Scientist: The target is a LexA family protein from Bacilli: MPTNIIYPLGDNFERISIPLIGEIACGDPITAEENIEGYVEEIFEKPVPKGNLFALRCKGKSMEPTIHDGSIVTIREQPTVEDGEIAAVLVDGNNEATLKRVKHQGNLIMLMPDNKEFDPIILDKDNPGRIVGKAVHVSWSIK

The starting design is a 73-residue minibinder: SNNGNGPGTLEYYDFFMWLVDLLGELQKKLNLSDEEFVKVLRIFHEMYKELKREGYNDLEIMAIFKAIVAKLM

Predicted complex (target, then binder):
């Protein structure tokens, strides 16, 4: 029976297993066991991103064409991101993170889609949200 | 411009980031509260959508918005 050819991993690359996160229960650490739907393996050119990594499946088209619906997105856990970076954010009491570009203005945080068909979300004291990490890698299958 | 869009078109997030910066200058000059800034931003964003619907490109809208903000400062 034929099998797939498995090529050796190059010396400058590392394979890591990353928890795939669905909903983040209120009060949980992001990677609490109840939040984990499975694991994905990703290959990174060294050095591997520092920090705690988790993955999300992108739902929807708000980040197209940068991130396609159904893509696996690797997130580095961190409480803030820089302007223009893509963050994973919990908004409106939702337990699922959304992906948006961030722009800060004073104490306001603007969550900007890359897709012009979608409107920005503005976080303020009346519409608070929480940045849970920075998107650092995306993968998807070309159909 | 973003990869084959017509002349005068920017990536949506680049335009919006520019608009936030422009109105941030207005906020600083006029000492607008964050609540007032959000109201102004929403008005400009609605104007952006209307001007796009009327056929203006992003560079034309940027010029219009700069002129408006200059008069307010």
């Amino acid at each position: 029976m034929p099998t797939n050819i498995i090529y050796p991993l190059g010396d400058n690359f590392e394979r890591i297993s990353i928890p795939l996160i669905g909903e983040i229960a209120c009060g949980d650490p992001i990677t609490a066991e109840e939040n984990i739907e499975g694991y994905v393996e990703e290959i990174f050119e060294k050095p591997v991103p520092k920090g705690n990594l988790f993955a999300l499946r992108c739902k929807g088209k708000s980040m197209e064409p940068t991130i396609h619906d159904g893509s696996i997105v690797t997130i580095r856990e961190q409480p803030t991101v820089e302007d223009g970076e893509i963050a994973a954010v919990l908004v409106d009491g939702n337990n699922e993170a959304t992906l948006k570009r961030v722009k800060h203005q004073g104490n306001l945080i603007m969550l900007m889609p890359d897709n012009k068909e979608f409107d920005p979300i503005i976080l303020d004291k009346d519409n608070p949200g929480r940045i849970v990490g920075k998107a650092v890698h995306v993968s998807w299958s070309i159909k | 411009s973003n990869n084959g869009n017509g002349p005068g078109t920017l990536e949506y997030y680049d335009f919006f980031m520019w608009l936030v910066d422009l109105l941030g200058e207005l906020q600083k000059k006029l000492n607008l509260s964050d609540e007032e800034f959000v109201k102004v931003l929403r008005i400009f964003h609605e104007m952006y959508k209307e001007l796009k619907r009327e056929g203006y490109n992003d560079l034309e809208i940027m010029a219009i918005f700069k002129a408006i903000v200059a008069k307010l400062m």

How does it sit?

Colleague: Two helices lie against the target's strands and adjoining loops. On binder helix 1, Y12 rests against the target's P113 to K116 loop, F16 and M17 cover target M112, and D21 pairs with target K103. On helix 2, F37, V38 and L41 meet a hydrophobic patch of target L108, M110 and I122, while binder K49 pairs with target D119. These structures and all the outcomes are computed, not measured.

Scientist: If we introduce K49L, should we expect the binder to improve?

Colleague: No, expect a large decline. Leucine cannot make the salt bridge from helix 2 to target D119, and the variant has no reliable placement on the target. That suggests the charge pair helps anchor the helix.

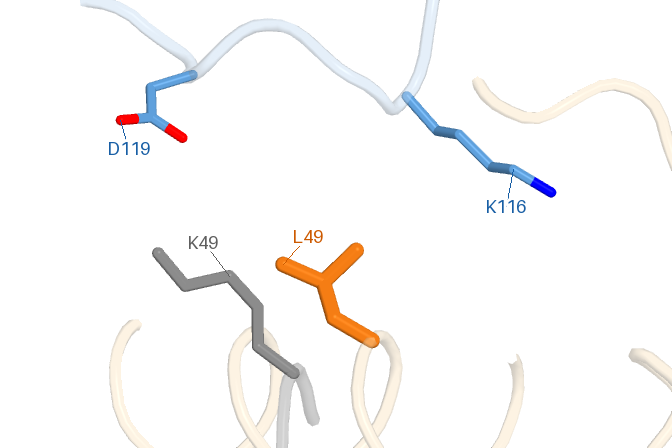
K49L is shown with the old side chain in gray, the new one in orange, and target K116 and D119 in blue. These views use one predicted model apiece and draw its polar contacts as dashes; the text goes by what most predictions agree on, which may be fewer bonds.

Scientist: What does V20S/G24Q do to binding?

Colleague: It is predicted to weaken it. On helix 1, valine lies against target K103 and Q105, which serine only grazes. Binder Q24 gains a hydrogen bond to target Q105, but the pose shifts and binder Y12 loses part of its loop contact. Either substitution could be responsible.

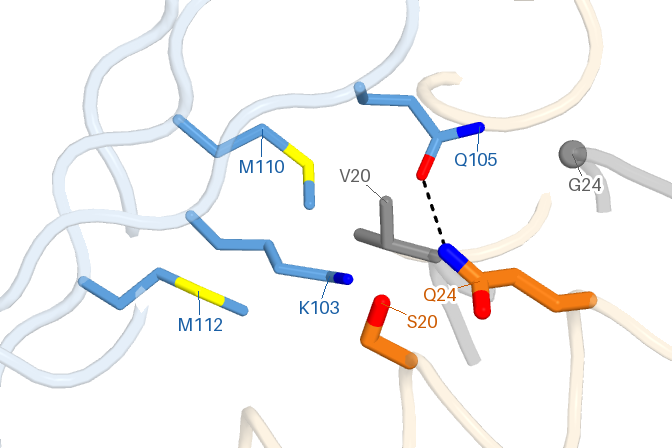
V20S/G24Q is shown with target K103, Q105, M110 and M112.

Scientist: Suppose the next step is F16L. What happens to binding?

Colleague: Predicted binding increases greatly, making this the best design so far. Leucine keeps the contact with target M112 but gives up P120 in this model, while binder H45 comes against target D119. The smaller side chain may let the helices settle more comfortably. F16L carries forward.

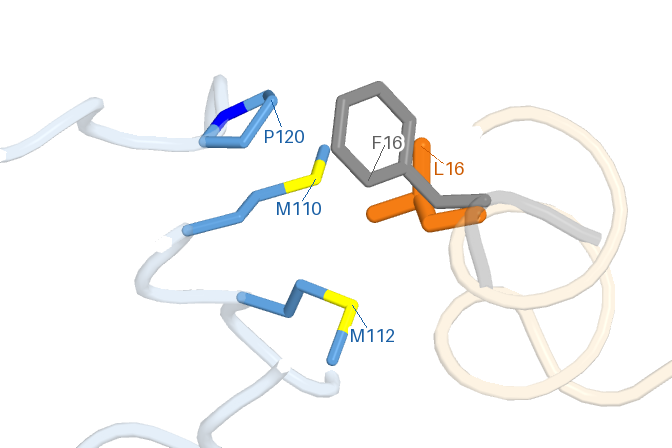
F16L is shown with target M110, M112 and P120.

Scientist: Would Y13F/M17S bind any differently from the best design so far?

Colleague: No, essentially no differently in the prediction. On helix 1, phenylalanine retains tyrosine's contacts with target R101 and M112 and adds G84. Serine loses methionine's reach to target G84 and M112 but hydrogen-bonds to K103. The changes may balance, and the pair is not kept.

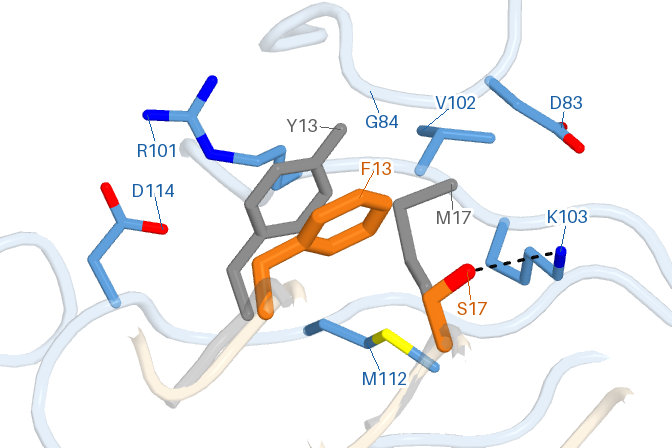
Y13F/M17S is shown with target G84, R101, K103 and M112.

Scientist: After M17S/L41F, does it bind more or less avidly?

Colleague: More avidly, as modelled. Binder S17 again hydrogen-bonds to target K103. On helix 2, where leucine reaches only target M110, phenylalanine spans M110, P120 and I122. Binder Y13 also gains contacts with target V102 and K103, including a hydrogen bond to the V102 backbone. Fuller hydrophobic coverage is a plausible reason, though neither substitution is isolated. Both join the best design so far.

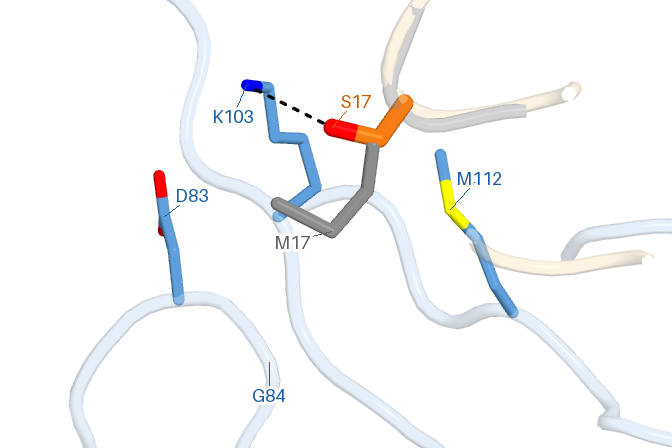
M17S is shown with target D83, G84, K103 and M112.

Scientist: In what direction, if any, would Y12S/D21Y move binding?

Colleague: Sharply downward, by prediction. Binder Y12 lies along target P113 to K116 and hydrogen-bonds to the F118 backbone. Serine bonds to the target's P113 backbone instead and covers less of the loop. Binder Y21 forfeits the salt bridge to target K103 and finds no stable partner, so helix 1 loses contact in two places.

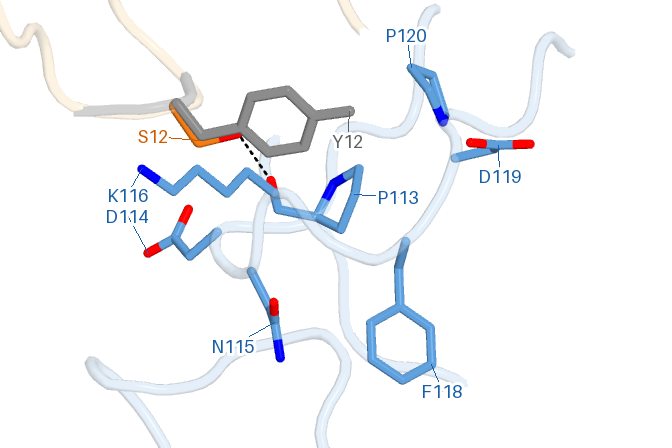
Y12S is shown with target P113, D114, N115, K116 and F118.

Scientist: Should we expect an improvement from S1N/V20T?

Colleague: No, expect no meaningful change, so neither is retained. Binder residue 1, in the terminal loop, has no lasting target contact either way. Threonine keeps valine's contacts with target K103 and Q105, though not M110. Its similar branched shape may preserve packing that serine cannot.

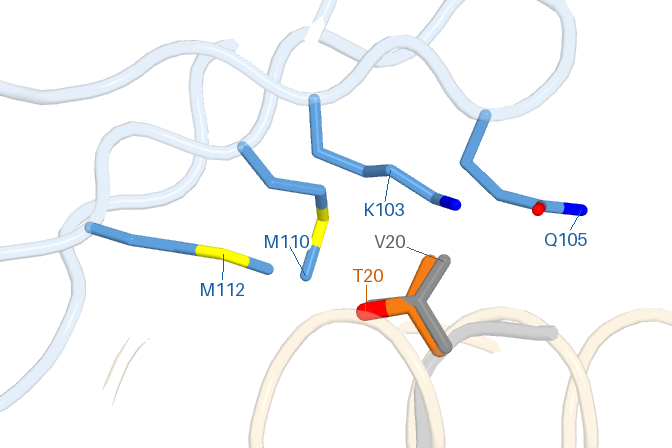
V20T is shown with target K103, Q105, M110 and M112.

Scientist: What does V20K/K49Y do?

Colleague: It greatly weakens predicted binding, leaving no trustworthy bound arrangement. Tyrosine removes the charge that pairs with target D119, and lysine would put a long, positive side chain near target K103. Both could hurt, and the result echoes K49L.

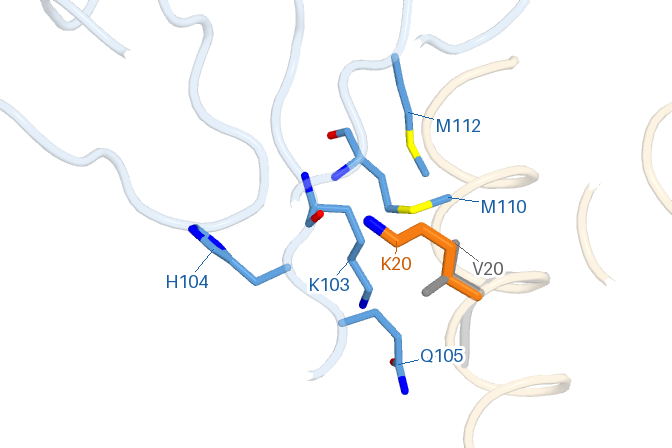
V20K, laid onto the earlier design's pose, is shown with target K103, Q105 and M110.

Scientist: Say we introduce F41Q. What happens?

Colleague: Computed binding decreases. Glutamine still reaches target M110 and I122 but loses P120, and a new hydrogen bond from binder H45 to target D119 does not make up the difference. A polar amide probably suits this nonpolar patch less well than a broad aromatic ring.

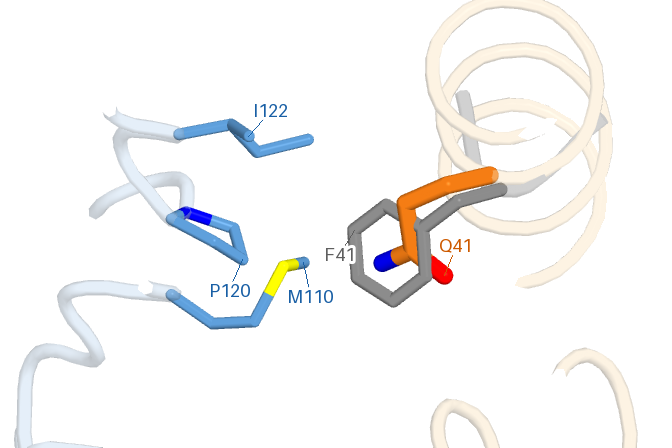
F41Q is shown with target M110, P120 and I122.

Scientist: Would R42L leave binding any different?

Colleague: No, it is predicted to be much the same. On helix 2, arginine hydrogen-bonds to the target's P120 backbone and leans on I122. Leucine keeps only the latter contact, so the hydrogen bond seems dispensable. R42 stays.

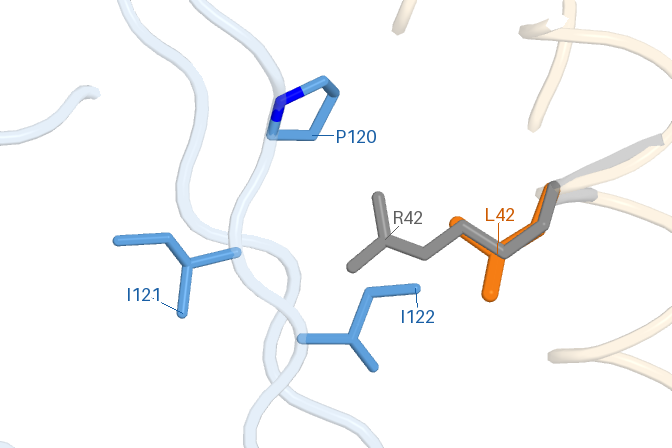
R42L is shown with target P120, I121 and I122.

Scientist: After E46K, is binding more or less avid?

Colleague: Apparently neither, as predicted binding looks unchanged. This helix 2 glutamate sits near target D119, also negative. Lysine removes that possible repulsion but makes no consistent contact, which may be why it earns nothing. E46 stays.

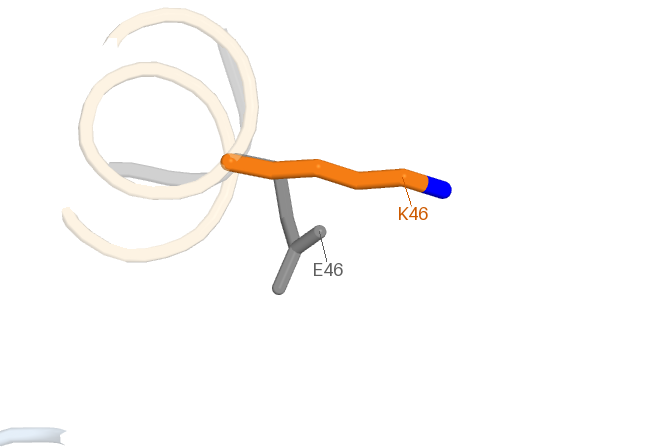
E46K is shown with no target residue close enough to be drawn.

Scientist: Which way, if any, would L16F/H45D move binding?

Colleague: Downward, in the prediction. Binder L16 now touches target M112 and P120, whereas phenylalanine touches only M112. On helix 2, histidine rests on target D119 and P120, and aspartate replaces that packing with a negative charge beside D119. This step cannot separate the two possible costs.

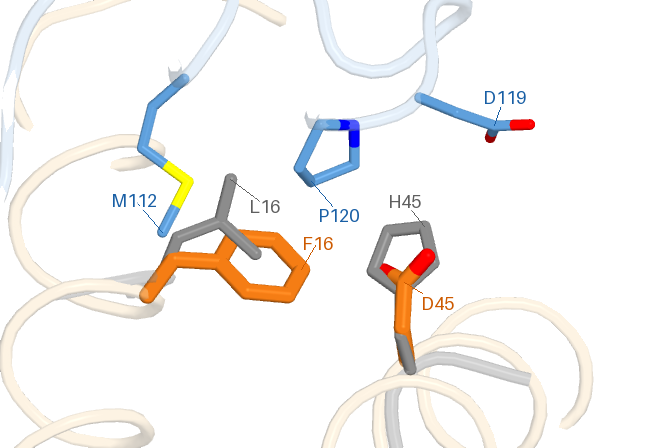
L16F/H45D is shown with target M112, D119 and P120.

Scientist: If we introduce Y12E/D34M, should the binder improve?

Colleague: No, expect a steep decline. Of tyrosine's loop contacts, glutamate keeps only target K116, and binder L16 loses target P120. On helix 2, methionine touches target L108 just as aspartate does. The contacts point toward the lost ring, though they cannot clear D34M.

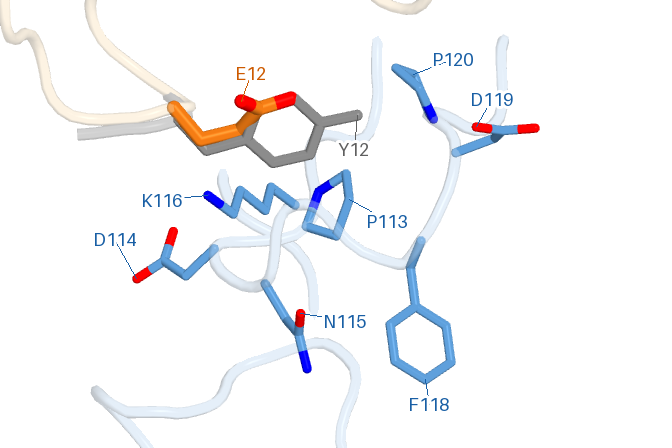
Y12E is shown with target P113, D114, N115, K116 and F118.

Scientist: What does Y12Q/Y13H do to binding?

Colleague: It weakens modelled binding. Glutamine hydrogen-bonds to the backbone of target P113 and N115 and still touches K116. Binder Y13 spans target G84, R101, V102, K103 and M112, bonding to the G84 and V102 backbone. Histidine packs and hydrogen-bonds only with target R101, so it may be too short to fill that site.

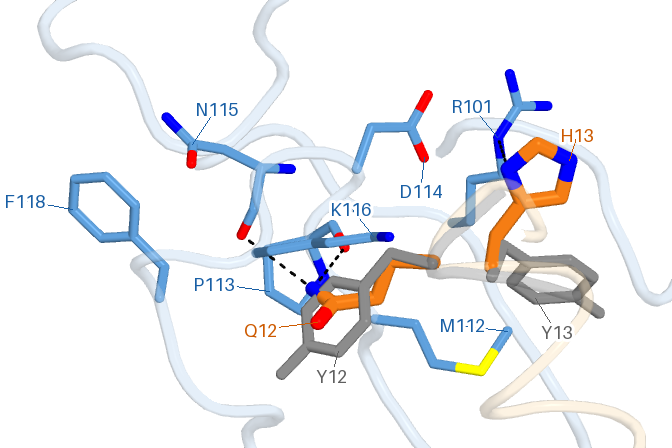
Y12Q/Y13H is shown with target R101, M112, P113, N115 and K116.

Scientist: And suppose we make Y12T/Y13Q?

Colleague: Predicted binding decreases greatly. Threonine holds only target K116, through packing and a backbone hydrogen bond, while glutamine touches only target R101. With both rings gone, the start of helix 1 covers much less of the target, which likely explains the fall.

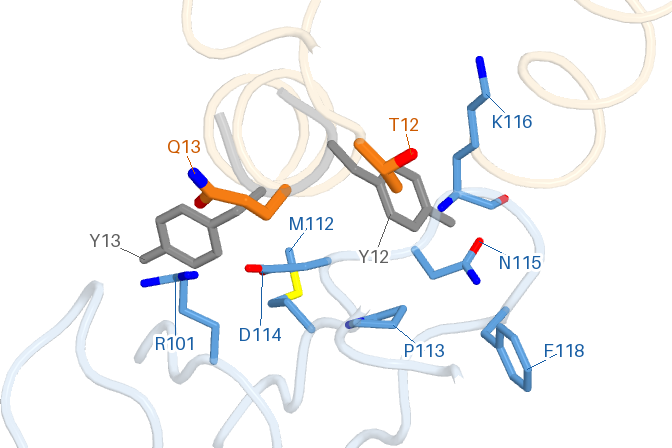
Y12T/Y13Q is shown with target R101, M112, P113 and K116.

Scientist: Would Y12Q/K52M bind any differently from the best design so far?

Colleague: No, little difference is expected, and the pair is not adopted. Binder Q12 hydrogen-bonds to the backbone of target P113, N115 and F118, perhaps compensating for the ring. On helix 2, methionine removes a positive charge near target K116 and only brushes it. This hints that Y13H is the costlier half of Y12Q/Y13H, although K52M could be masking a loss here.

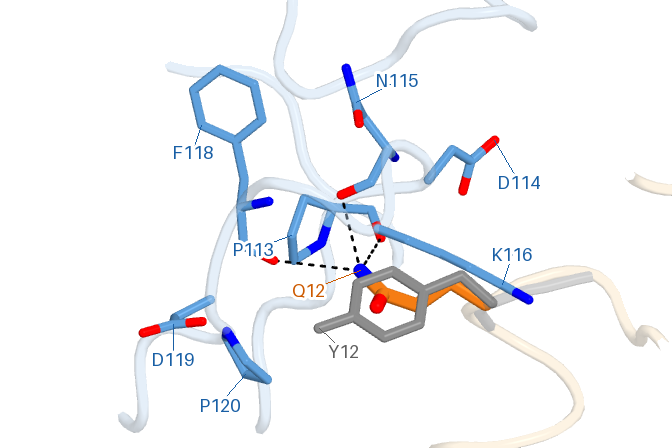
Y12Q is shown with target P113, N115, K116 and F118.

Scientist: With L16F alone, does it bind more or less avidly?

Colleague: Less avidly, by prediction. Phenylalanine keeps target M112 but loses P120, and binder Y12 loses target D114. Leucine thus comes out ahead in two backgrounds, probably because it fits better than the bulky, rigid ring. It also means the L16F/H45D decline cannot be pinned on H45D.

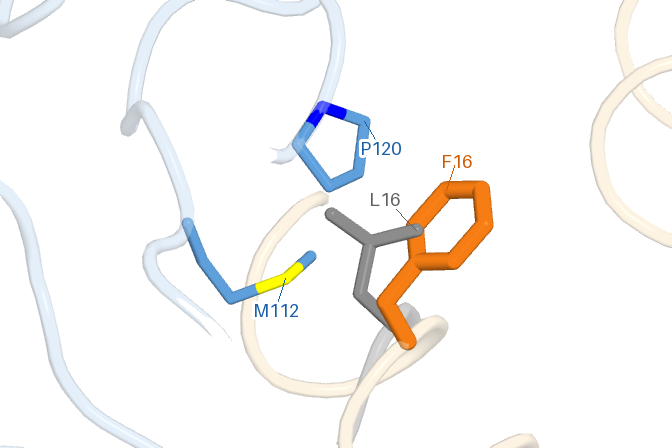
L16F is shown with target M112 and P120.

Scientist: In what direction, if any, would Y13N/D21W take binding?

Colleague: Downward, as computed. Asparagine reaches only target R101, and tryptophan gives up the salt bridge to target K103 without settling anywhere on the target. Binder S17 also loses its hold on that lysine. Several contacts around one target residue disappear together, so either substitution may contribute.

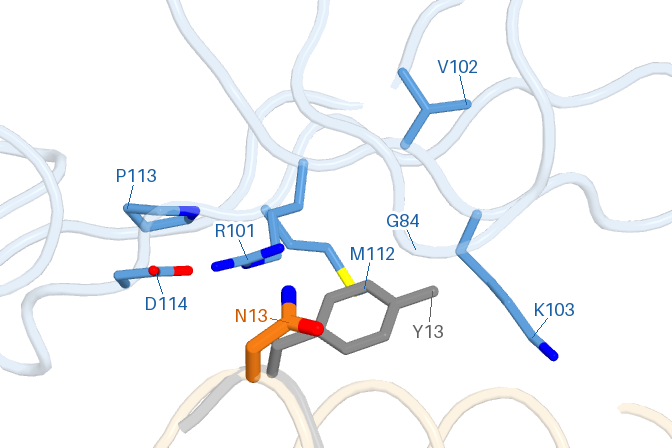
Y13N is shown with target G84, R101, V102, K103 and M112.

Scientist: Which design ranks best overall?

Colleague: The one carrying F16L/M17S/L41F, which has a confidently modelled interface and is predicted to bind far better than the start. Its sequence is: SNNGNGPGTLEYYDFLSWLVDLLGELQKKLNLSDEEFVKVFRIFHEMYKELKREGYNDLEIMAIFKAIVAKLM

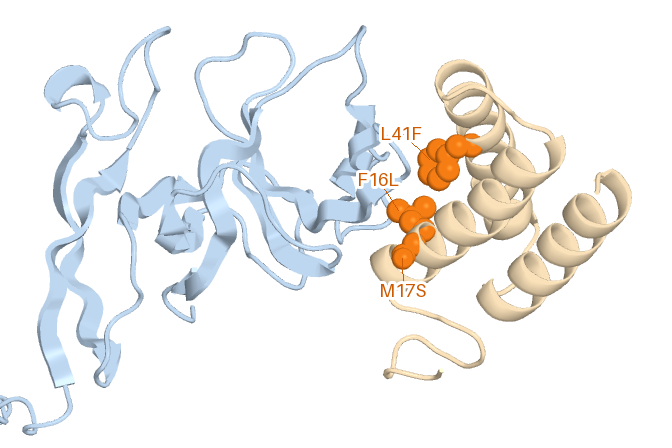
The whole final complex is shown with the target in pale blue, the binder in pale orange, and the side chains that differ from the start as orange spheres.

Scientist: So what does this target want from a binder?

Colleague: On helix 1, the predictions favor Y12 along the target's P113 to F118 loop and Y13 across target G84, R101 to K103 and M112. Glutamine at 12 and phenylalanine at 13 look tolerable, though each is seen only in paired substitutions. Binder position 16 does better with leucine than phenylalanine, and position 20 suits a small branched residue, valine or threonine. Binder S17 and D21 give target K103 a hydrogen bond and an opposite charge.

On helix 2, they favor hydrophobic cover for target L108, M110, P120 and I122, supplied by binder F37, V38 and an aromatic ring at 41, along with lysine at 49 facing target D119. Binder positions 42 and 46 appear more forgiving.

The changes to avoid, going by these predictions, are removing the binder's charge at 49, putting a polar amide at 41 and crowding position 16. Variants with short polar residues at 12 or 13, glutamate at 12, serine or lysine at 20, or an aromatic in place of D21 also fare poorly, although that evidence all comes from paired substitutions.